User: The target is Ram2, the alpha subunit of Saccharomyces cerevisiae protein farnesyltransferase/geranylgeranyltransferase type-1.

Target: MEEYDYSDVKPLPIETDLQDELCRIMYTEDYKRLMGLARALISLNELSPRALQLTAEIIDVAPAFYTIWNYRFNIVRHMMSESEDTVLYLNKELDWLDEVTLNNPKNYQIWSYRQSLLKLHPSPSFKRELPILKLMIDDDSKNYHVWSYRKWCCLFFSDFQHELAYASDLIETDIYNNSAWTHRMFYWVNAKDVISKVELADELQFIMDKIQLVPQNISPWTYLRGFQELFHDRLQWDSKVVDFATTFIGDVLSLPIGSPEDLPEIESSYALEFLAYHWGADPCTRDNAVKAYSLLAIKYDPIRKNLWHHKINNLN

Starting nanobody, numbered sequentially along its chain: QVQLVESGGGMVQPGGSLRLSCAASGFIFSIYAMSWVRRAPGKGPEWVSTISGRGGSTSYADSVKGRFTISRDNAKNTLYLQMNSLKPEDTALYYCARDLTTYYDSSGSEFDYWGQGTQVTVSS

Predicted starting complex, target first:
Amino acid sequence: MEEYDYSDVKPLPIETDLQDELCRIMYTEDYKRLMGLARALISLNELSPRALQLTAEIIDVAPAFYTIWNYRFNIVRHMMSESEDTVLYLNKELDWLDEVTLNNPKNYQIWSYRQSLLKLHPSPSFKRELPILKLMIDDDSKNYHVWSYRKWCCLFFSDFQHELAYASDLIETDIYNNSAWTHRMFYWVNAKDVISKVELADELQFIMDKIQLVPQNISPWTYLRGFQELFHDRLQWDSKVVDFATTFIGDVLSLPIGSPEDLPEIESSYALEFLAYHWGADPCTRDNAVKAYSLLAIKYDPIRKNLWHHKINNLN
Amino acid sequence: QVQLVESGGGMVQPGGSLRLSCAASGFIFSIYAMSWVRRAPGKGPEWVSTISGRGGSTSYADSVKGRFTISRDNAKNTLYLQMNSLKPEDTALYYCARDLTTYYDSSGSEFDYWGQGTQVTVSS
């Protein structure tokens, strides 16, 4: 059943000789034959079992070729409409796609094709997606395309039930994983219409605990600022967060601004940045913000000194 | 159709060893975490051990830590449980299960497919 006769098909030659195709090293007589057959069947708009098998063979050797993925989708859509069990048909296609995913973990077209299959599926299941998603993130916890697909699934299924715990587990494994921190914010922005004061307090404690473990990690500081901006009216955090952030800079604000070599080391330049932002919002604390930005420009983050000078200028 | 077939059970004296196998078919084995679960006479199911799809993460019930080793061969679609220093308390029907628990939360167990089990009997 997997060996088809193409003797009636006249292969079409390559009309454009793309450099990427020549550089792929899979440029054999078999590859030329497969591509010639594919161009011919595409031009005939043949949506058949042999065409489906041909696309699988081409994807096996050239998984980044967008035209073949689009052609395969058209074949699948046609053949599923003739199937007595559409759910079974599409689940088999998803199983095939899982195999392709295992062999090509960095190919983003897989995930776009997967979205198209789920949209077509009469009864799609987020539960069915979770094993392959977990495997891919376990292999590369910063794979942007897999994270983007997981976020798409949460929105498509309107299901965020496990996402906070999942992000927490990944942050426990690698506290520097910005993809996990970003996904945690995605949860709070999208999962609930109303967030309780207990949930907000627990979230602040989680953030502060992770900052305490590694104070010079930008991810939780950026996350804290974003969380405070989104929920400021419901948070009574101001003095608690300022007191907490201050513990990471010692008494540098009590010192005269002099040469960089006269200033002490601090535990976190991001704490200083956070405090500067906080104090800059209130005219009563503006002088503290100017001093904090000046210290960042002079010693604690001089690579971005033009940014800090710009911030100072905007306080007036 | 998902199938899980256990083998390797038998009778063994206390302190002995056995190696259980589970042949998997009908799904892409390397994607799924797999678990061993046992049911002793007159008791409910007891989780024994779990291994991640790639095999990089393992966990064990306290009652078997240091004595049992879970492993997998993804090229052969086979799950293993090496059982050493066996005790009469290990006497049970041992099941291979496809484990979805690690995808949900840490408070519960979810196994969507089970094998028929293989009997392990530890007695003199």
């Amino acid at each position: 059943m997997e060996e088809y006769d193409y003797s009636d098909v006249k292969p079409l030659p390559i009309e454009t000789d793309l450099q990427d195709e020549l550089c792929r090293i899979m440029y054999t007589e078999d590859y030329k034959r497969l591509m010639g057959l594919a161009r011919a069947l595409i031009s005939l708009n043949e949506l058949s079992p042999r065409a489906l098998q041909l696309t699988a063979e081409i994807i096996d050797v050239a998984p980044a070729f967008y035209t073949i993925w689009n052609y395969r989708f058209n074949i699948v859509r046609h053949m599923m409409s003739e199937s007595e069990d559409t759910v079974l048909y599409l689940n088999k296609e998803l199983d095939w796609l899982d195999e392709v995913t295992l062999n090509n973990p960095k190919n983003y077209q897989i995930w776009s094709y997967r979205q198209s299959l789920l949209k077509l599926h009469p009864s799609p299941s987020f539960k069915r997606e979770l094993p392959i998603l977990k495997l891919m993130i376990d292999d590369d916890s910063k794979n942007y395309h897999v994270w983007s697909y997981r976020k798409w699934c949460c929105l498509f299924f309107s299901d965020f039930q496990h996402e906070l715990a999942y992000a927490s587990d990944l942050i426990e494994t690698d506290i520097y994983n910005n993809s996990a921190w970003t996904h945690r914010m995605f949860y709070w922005v999208n999962a609930k219409d109303v967030i309780s004061k207990v949930e907000l307090a627990d979230e602040l404690q989680f953030i502060m605990d992770k900052i305490q473990l590694v104070p010079q990690n930008i991810s939780p500081w950026t996350y804290l600022r974003g969380f405070q901006e989104l929920f400021h009216d419901r948070l009574q955090w101001d003095s608690k967060v300022v007191d907490f952030a201050t513990t990471f800079i010692g008494d540098v604000l009590s010192l005269p601004i002099g040469s960089p070599e006269d200033l002490p080391e601090i535990e976190s330049s991001y704490a200083l940045e956070f405090l500067a932002y906080h104090w800059g919002a209130d005219p009563c604390t503006r002088d503290n913000a100017v001093k904090a930005y000046s210290l960042l420009a002079i010693k604690y983050d001089p690579i971005r000194k033009n940014l800090w000078h710009h911030k100072i200028n905007n306080l007036n | 159709q998902v199938q899980l077939v256990e083998s390797g059970g038998g009778m063994v004296q206390p302190g002995g060893s056995l190696r259980l196998s589970c042949a998997a078919s009908g799904f892409i084995f390397s994607i799924y975490a797999m678990s061993w679960v046992r049911r002793a006479p007159g008791k409910g199911p007891e989780w024994v051990s779990t291994i991640s799809g790639r095999g990089g993460s393992t966990s064990y019930a306290d009652s078997v830590k240091g004595r049992f080793t879970i492993s997998r061969d993804n090229a052969k679609n086979t799950l293993y449980l090496q059982m050493n220093s066996l005790k009469p308390e290990d006497t049970a029907l041992y099941y291979c299960a496809r484990d979805l628990t690690t995808y949900y939360d840490s408070s519960g167990s979810e196994f969507d497919y089970w094998g028929q089990g293989t009997q392990v009997t530890v007695s003199s």

Reply: All structures and binding outcomes here are computational estimates, and none has been measured.

User: Say whether G53F+R54S hurts or helps the nanobody's binding to the target.

Reply: G53F+R54S is predicted to do neither. In the binder's CDR2, Gly53 has no stable contact, while Arg54 rests against target Leu135 and forms a salt bridge with Asp139. Serine cannot keep that bridge, but the candidate's pose is too uncertain to show whether anything compensates. The starting design remains the parent, the best design so far.

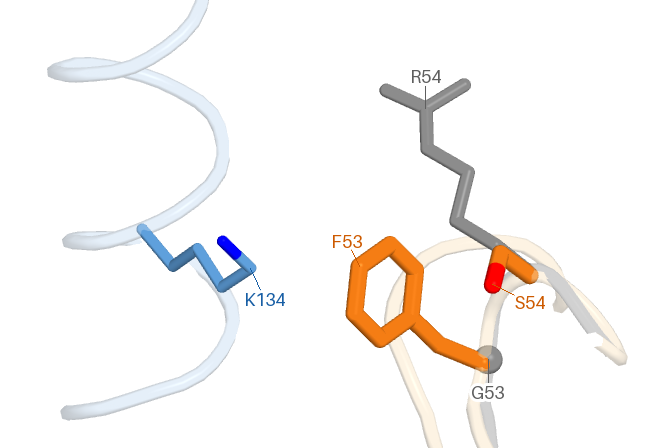
G53F+R54S near target Lys134, with the old binder laid onto the new pose, old side chains gray, new ones orange and target residues blue. These views use one predicted model apiece and draw its polar contacts as dashes; the text counts only contacts that most of the models share.

User: Does the binder bind the target better with R54E?

Reply: Yes, R54E improves predicted binding. Arg54's contacts disappear, Glu54 finds no steady partner, and the pose shifts. Binder Ile31 leaves target Asp98 and Leu102, but binder Ile28 reaches Leu102, binder Tyr32 hydrogen-bonds to Asp98, and binder Arg98 forms a salt bridge with target Asp95. Reversing the charge may favor a placement with better polar pairing elsewhere. This candidate becomes the parent.

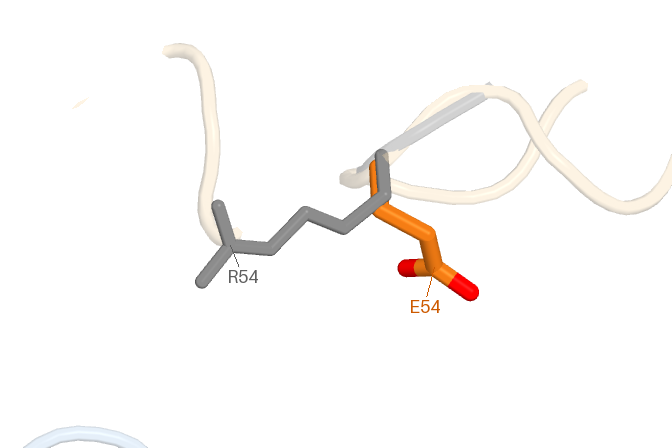
R54E, with the old binder laid onto the new pose.

User: Does I28L+E54S make the binder–target association less stable?

Reply: Yes, the modelled association is less stable. In CDR1, Leu28 lies against target Asp98, Glu99 and Leu102, just as isoleucine does, and binder position 54 still lacks a steady partner. Hydrogen bonds appear to target Lys92 and Arg150, but in CDR3, Thr102 trades target Leu130 for Lys127 and Tyr104 loses target Tyr166. That rearrangement may be the cost, though neither mutation can be blamed alone.

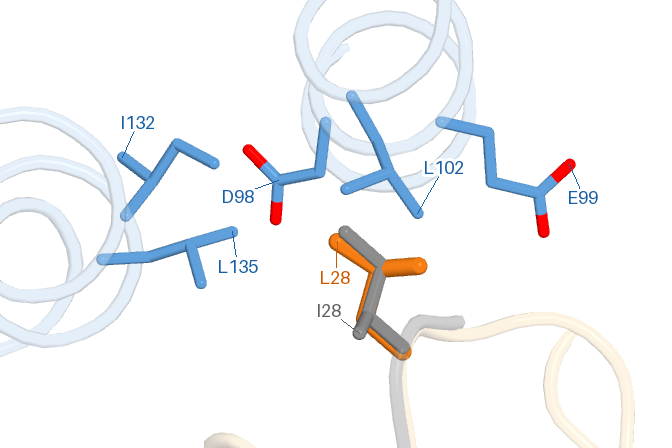
I28L beside target Asp98, Glu99, Leu102, Ile132 and Leu135.

User: How should I31L+E54S be ranked against the parent?

Reply: Far below it in predicted binding. The parent's Ile31, in CDR1, sits on a hydrophobic patch of target Pro131, Ile132 and Leu135, whereas the candidate cannot be placed reliably. Leucine branches farther from the backbone and may fit that patch less well, but the binder also loses Glu54.

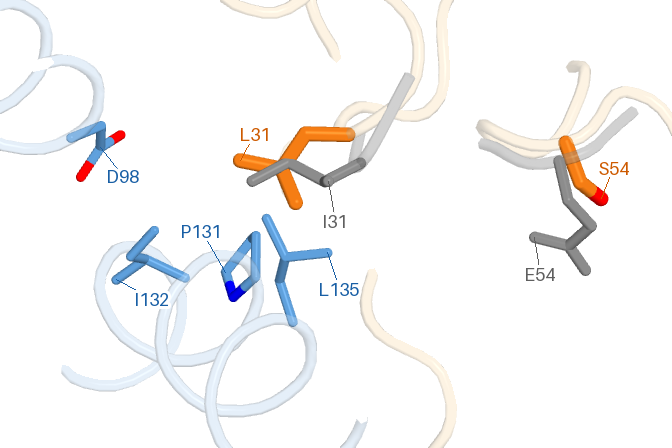
I31L+E54S with target Asp98, Pro131, Ile132 and Leu135.

User: How does E54S+S107E look for binding?

Reply: A little poorer, with predicted binding slipping slightly. Ser107 in CDR3 hydrogen-bonds to target Lys127. Glutamate could in principle pair with that lysine, yet neither Glu107 nor Ser54 holds a contact, and binder Thr102 loses target Leu130. An opposite charge nearby does not guarantee a salt bridge.

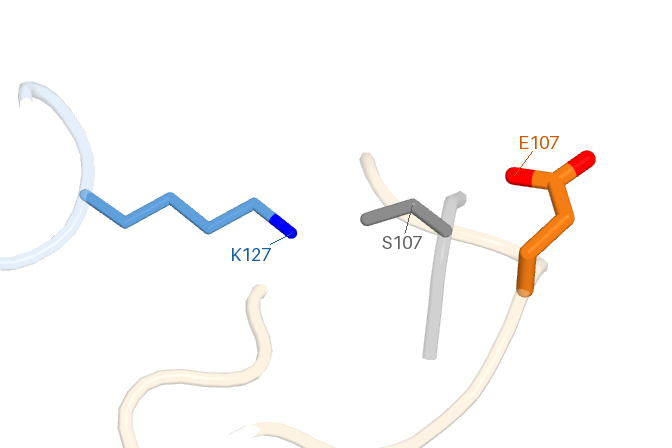
S107E with target Lys127.

User: Would E54S+S109P leave the binder binding any differently from the parent?

Reply: Probably more weakly, according to the prediction. Neither binder position has a steady contact in the parent, and the candidate has no trustworthy pose. Proline restricts the backbone and might distort CDR3, but the contacts offer no explanation.

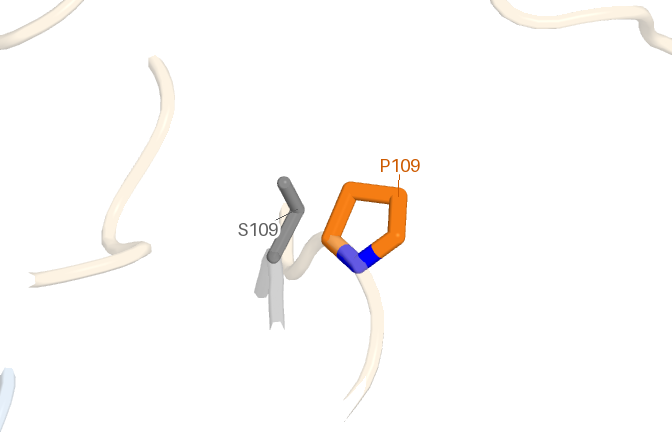
S109P in the binder.

User: Say whether S30Y+E54S hurts or helps binding.

Reply: Neither, as computed binding is about the same. In CDR1, Tyr30 reaches target Leu135, where Ser30 has no lasting contact, while binder Tyr113 comes away from target Leu88. Ser54 is unengaged. Gains and losses may cancel, and the parent still carries only R54E.

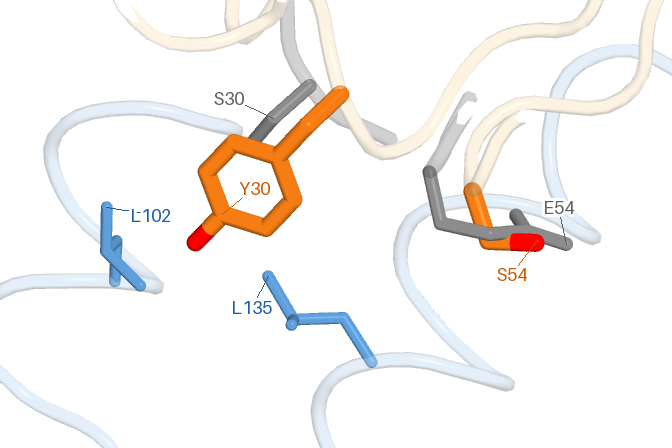
S30Y+E54S with target Leu102 and Leu135.

User: Does the binder bind better with I28S?

Reply: Yes, I28S is expected to bind better. Binder Ile28 presses against target Asp98, Glu99 and Leu102, whereas serine only grazes them. Binder Ile31 now regains Asp98 and Leu102, although binder Tyr113 loses a hydrogen bond to target Asp95. A small polar side chain plausibly suits this acidic edge and leaves Ile31 room to settle. The parent is now I28S+R54E.

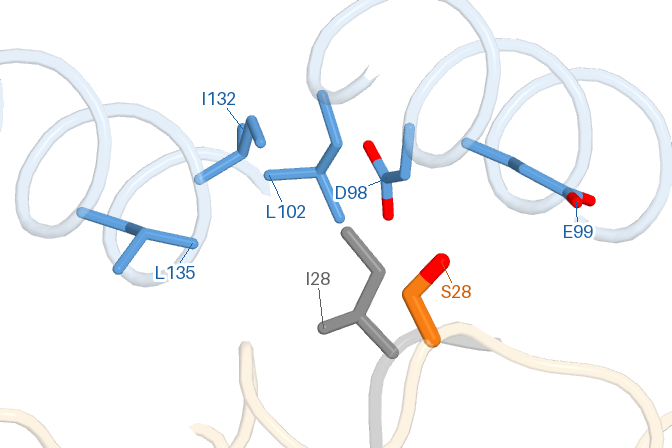
I28S beside target Asp98, Glu99, Leu102, Ile132 and Leu135.

User: Does S28L+S59Y+S109T make the association less stable?

Reply: Yes, predicted stability falls. Binder Leu28 leans on target Asp98, Glu99 and Leu102, while binder positions 59 and 109 make no steady contact before or after. Binder Tyr32 gains target Arg128 and binder Tyr113 recovers its hydrogen bond, but the binder's Ile31, Leu100 and Thr102 lose target Leu102, Lys127 and Leu130, respectively. Bulk at 28 may be competing with Ile31, though the three mutations cannot be separated.

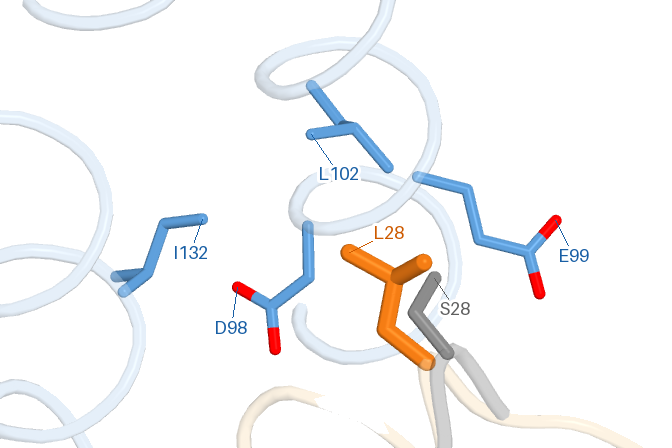
S28L beside target Asp98, Glu99, Leu102 and Ile132.

User: Where does S28I+E54Y rank against the parent?

Reply: Far below it in modelled binding. In the parent, Ser28 brushes the acidic edge and Glu54 only skims target Lys134. The candidate has no dependable pose to compare. Restoring isoleucine undoes an earlier gain, and replacing the acid with an aromatic ring may add to the loss.

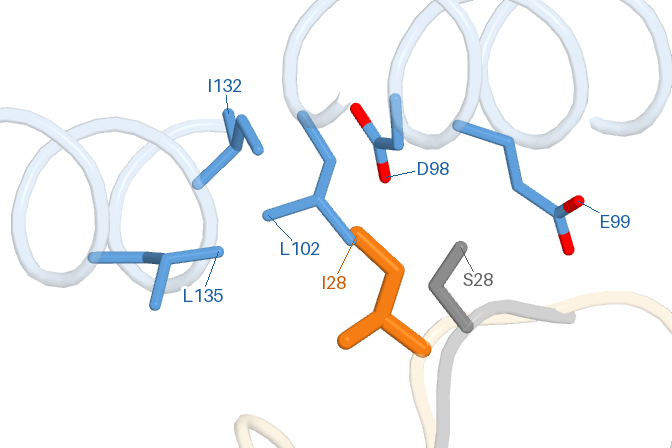
S28I with target Asp98, Glu99, Leu102, Ile132 and Leu135.

User: How does Y32W look for binding?

Reply: Poor, as predicted binding deteriorates. Binder Tyr32 lays its ring on target Pro131 and hydrogen-bonds to Asp98. Tryptophan keeps Pro131 and adds target Arg128, but loses that bond. Binder Ile31 slips off Pro131, and binder Gly108 and Glu110 release target Lys127. Binder Ser28 gains a hydrogen bond to target Glu99, while binder Glu54 meets target Leu135 but approaches the like-charged Asp138. Tyrosine's size and hydroxyl both seem to suit this spot, and it stays.

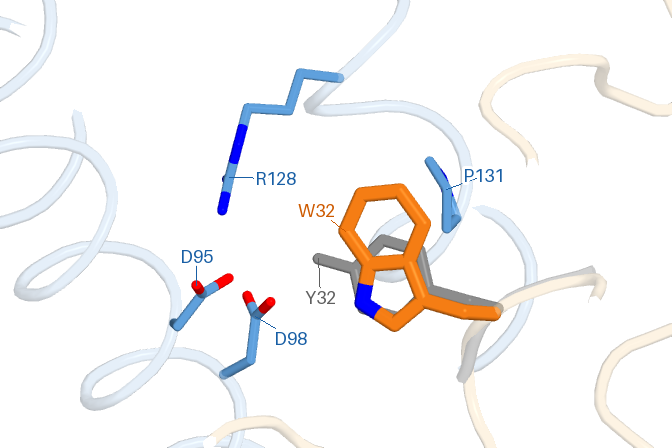
Y32W among target Asp95, Asp98, Arg128 and Pro131.

User: Would S28I+E54S+T101E bind any differently from the parent?

Reply: Yes, it is predicted to bind far more weakly. The parent's Ser28 and Glu54 touch the target only lightly, and Thr101 in CDR3 has no regular partner. With no reliable pose for the candidate, contacts cannot explain the drop. It removes both earlier improvements, so Glu101's own effect is unknown.

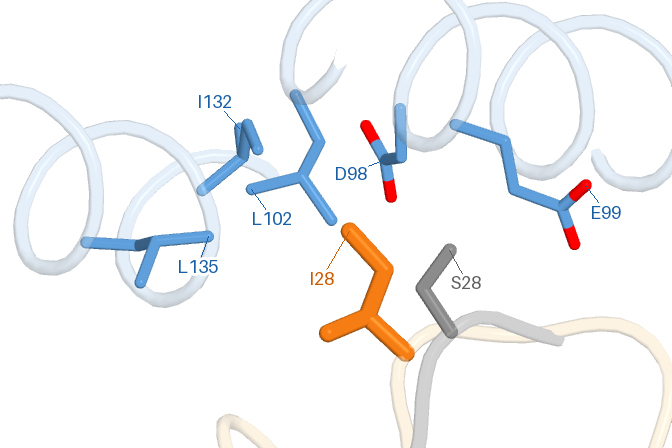
S28I near target Asp98, Glu99, Leu102, Ile132 and Leu135.

User: Say whether Y103F hurts or helps binding.

Reply: Y103F helps predicted binding. This CDR3 position has no steady target contact with either ring, so the contacts do not account for the gain. Removing the hydroxyl might alter the loop's shape or solvation, but that is conjecture. Y103F joins the parent.

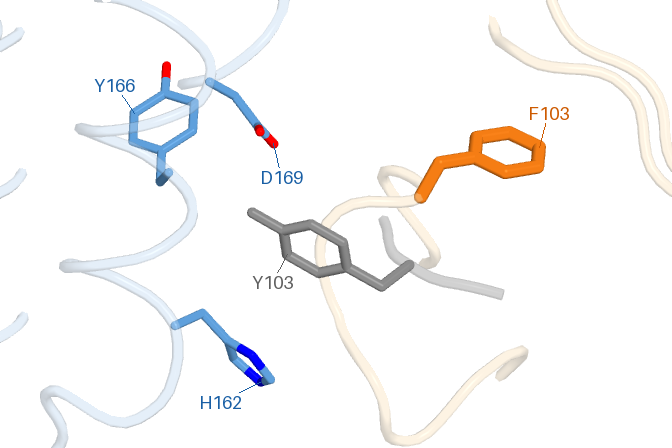
Y103F with target His162, Tyr166 and Asp169.

User: Does the binder bind better with S28L+Y32W?

Reply: No, computed binding is slightly worse. Binder Leu28 settles on target Leu102, which serine only brushes, and binder Trp32 again keeps target Pro131 while exchanging the Asp98 hydrogen bond for contact with Arg128. Binder Ile31 loses Asp98 and Leu102, and binder Thr102 loses Pro131. New contacts, from binder Phe27 to target Asp95 and from binder Tyr104 to target Gln161 and His162, may soften the loss. The parent stands.

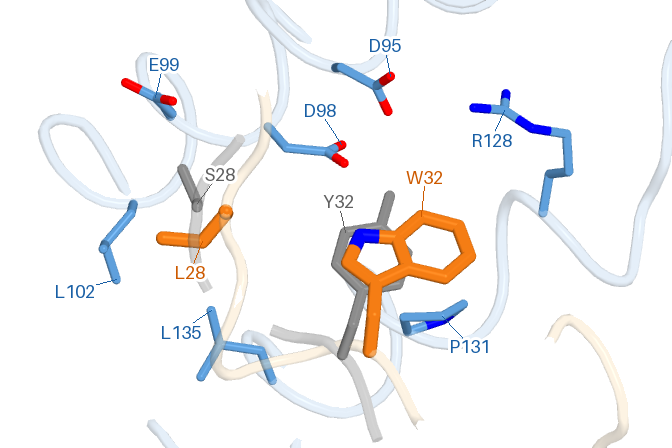
S28L+Y32W with target Asp95, Asp98, Glu99, Leu102, Arg128, Pro131 and Leu135.

User: Which design is best overall?

Reply: I28S+R54E+Y103F, whose predicted binding is far better than the start's, with a moderately confident interface.

Final sequence: QVQLVESGGGMVQPGGSLRLSCAASGFSFSIYAMSWVRRAPGKGPEWVSTISGEGGSTSYADSVKGRFTISRDNAKNTLYLQMNSLKPEDTALYYCARDLTTFYDSSGSEFDYWGQGTQVTVSS

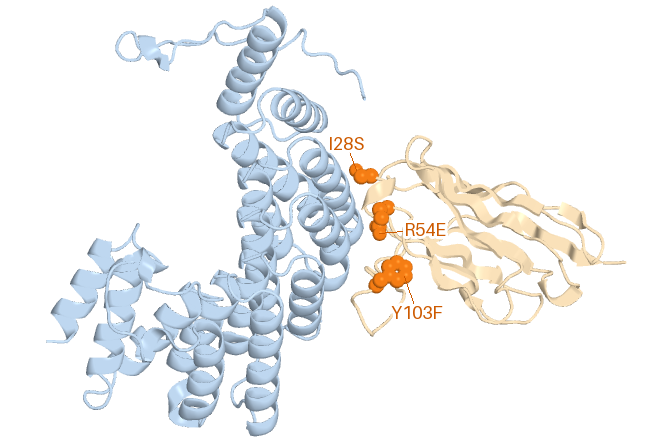
The whole final complex, target pale blue and binder pale orange, with the I28S+R54E+Y103F side chains as orange spheres.

User: What does this target want from a binder?

Reply: The predictions favor a hydrophobic center with polar partners around it. In CDR1, Ile31 covers target Asp98, Leu102, Pro131 and Ile132, while Tyr32 supplies a ring for Pro131 and a hydrogen bond for Asp98. Beside them, a small serine is favored at 28. Complementary charges flank this center: in the final model, binder Glu54 forms a salt bridge with target Lys134, and binder Arg98 with target Asp95, despite lying near the target's positive Arg128.

CDR3 carries much of the rest, though most of its contacting residues are never varied. Its Leu100 rests on target Lys127 and Arg128, its Thr102 on Leu130, Pro131 and Lys134, its Tyr104 on Lys134, Tyr166 and Asp169, and its Asp105 on His162. Binder Ser107 and the Gly108 backbone hydrogen-bond to Lys127, with binder Glu110 alongside. Phenylalanine is favored over tyrosine at 103 for no evident reason.

The predictions argue against tryptophan at 32 and against bulky aliphatic residues at 28, where more contact does not mean a better design. Arginine at 54 fares worse than glutamate, and no candidate that gives up that glutamate improves. Leu31, Glu101, Glu107 and Pro109 in the binder also warrant caution, but each appears only alongside other mutations.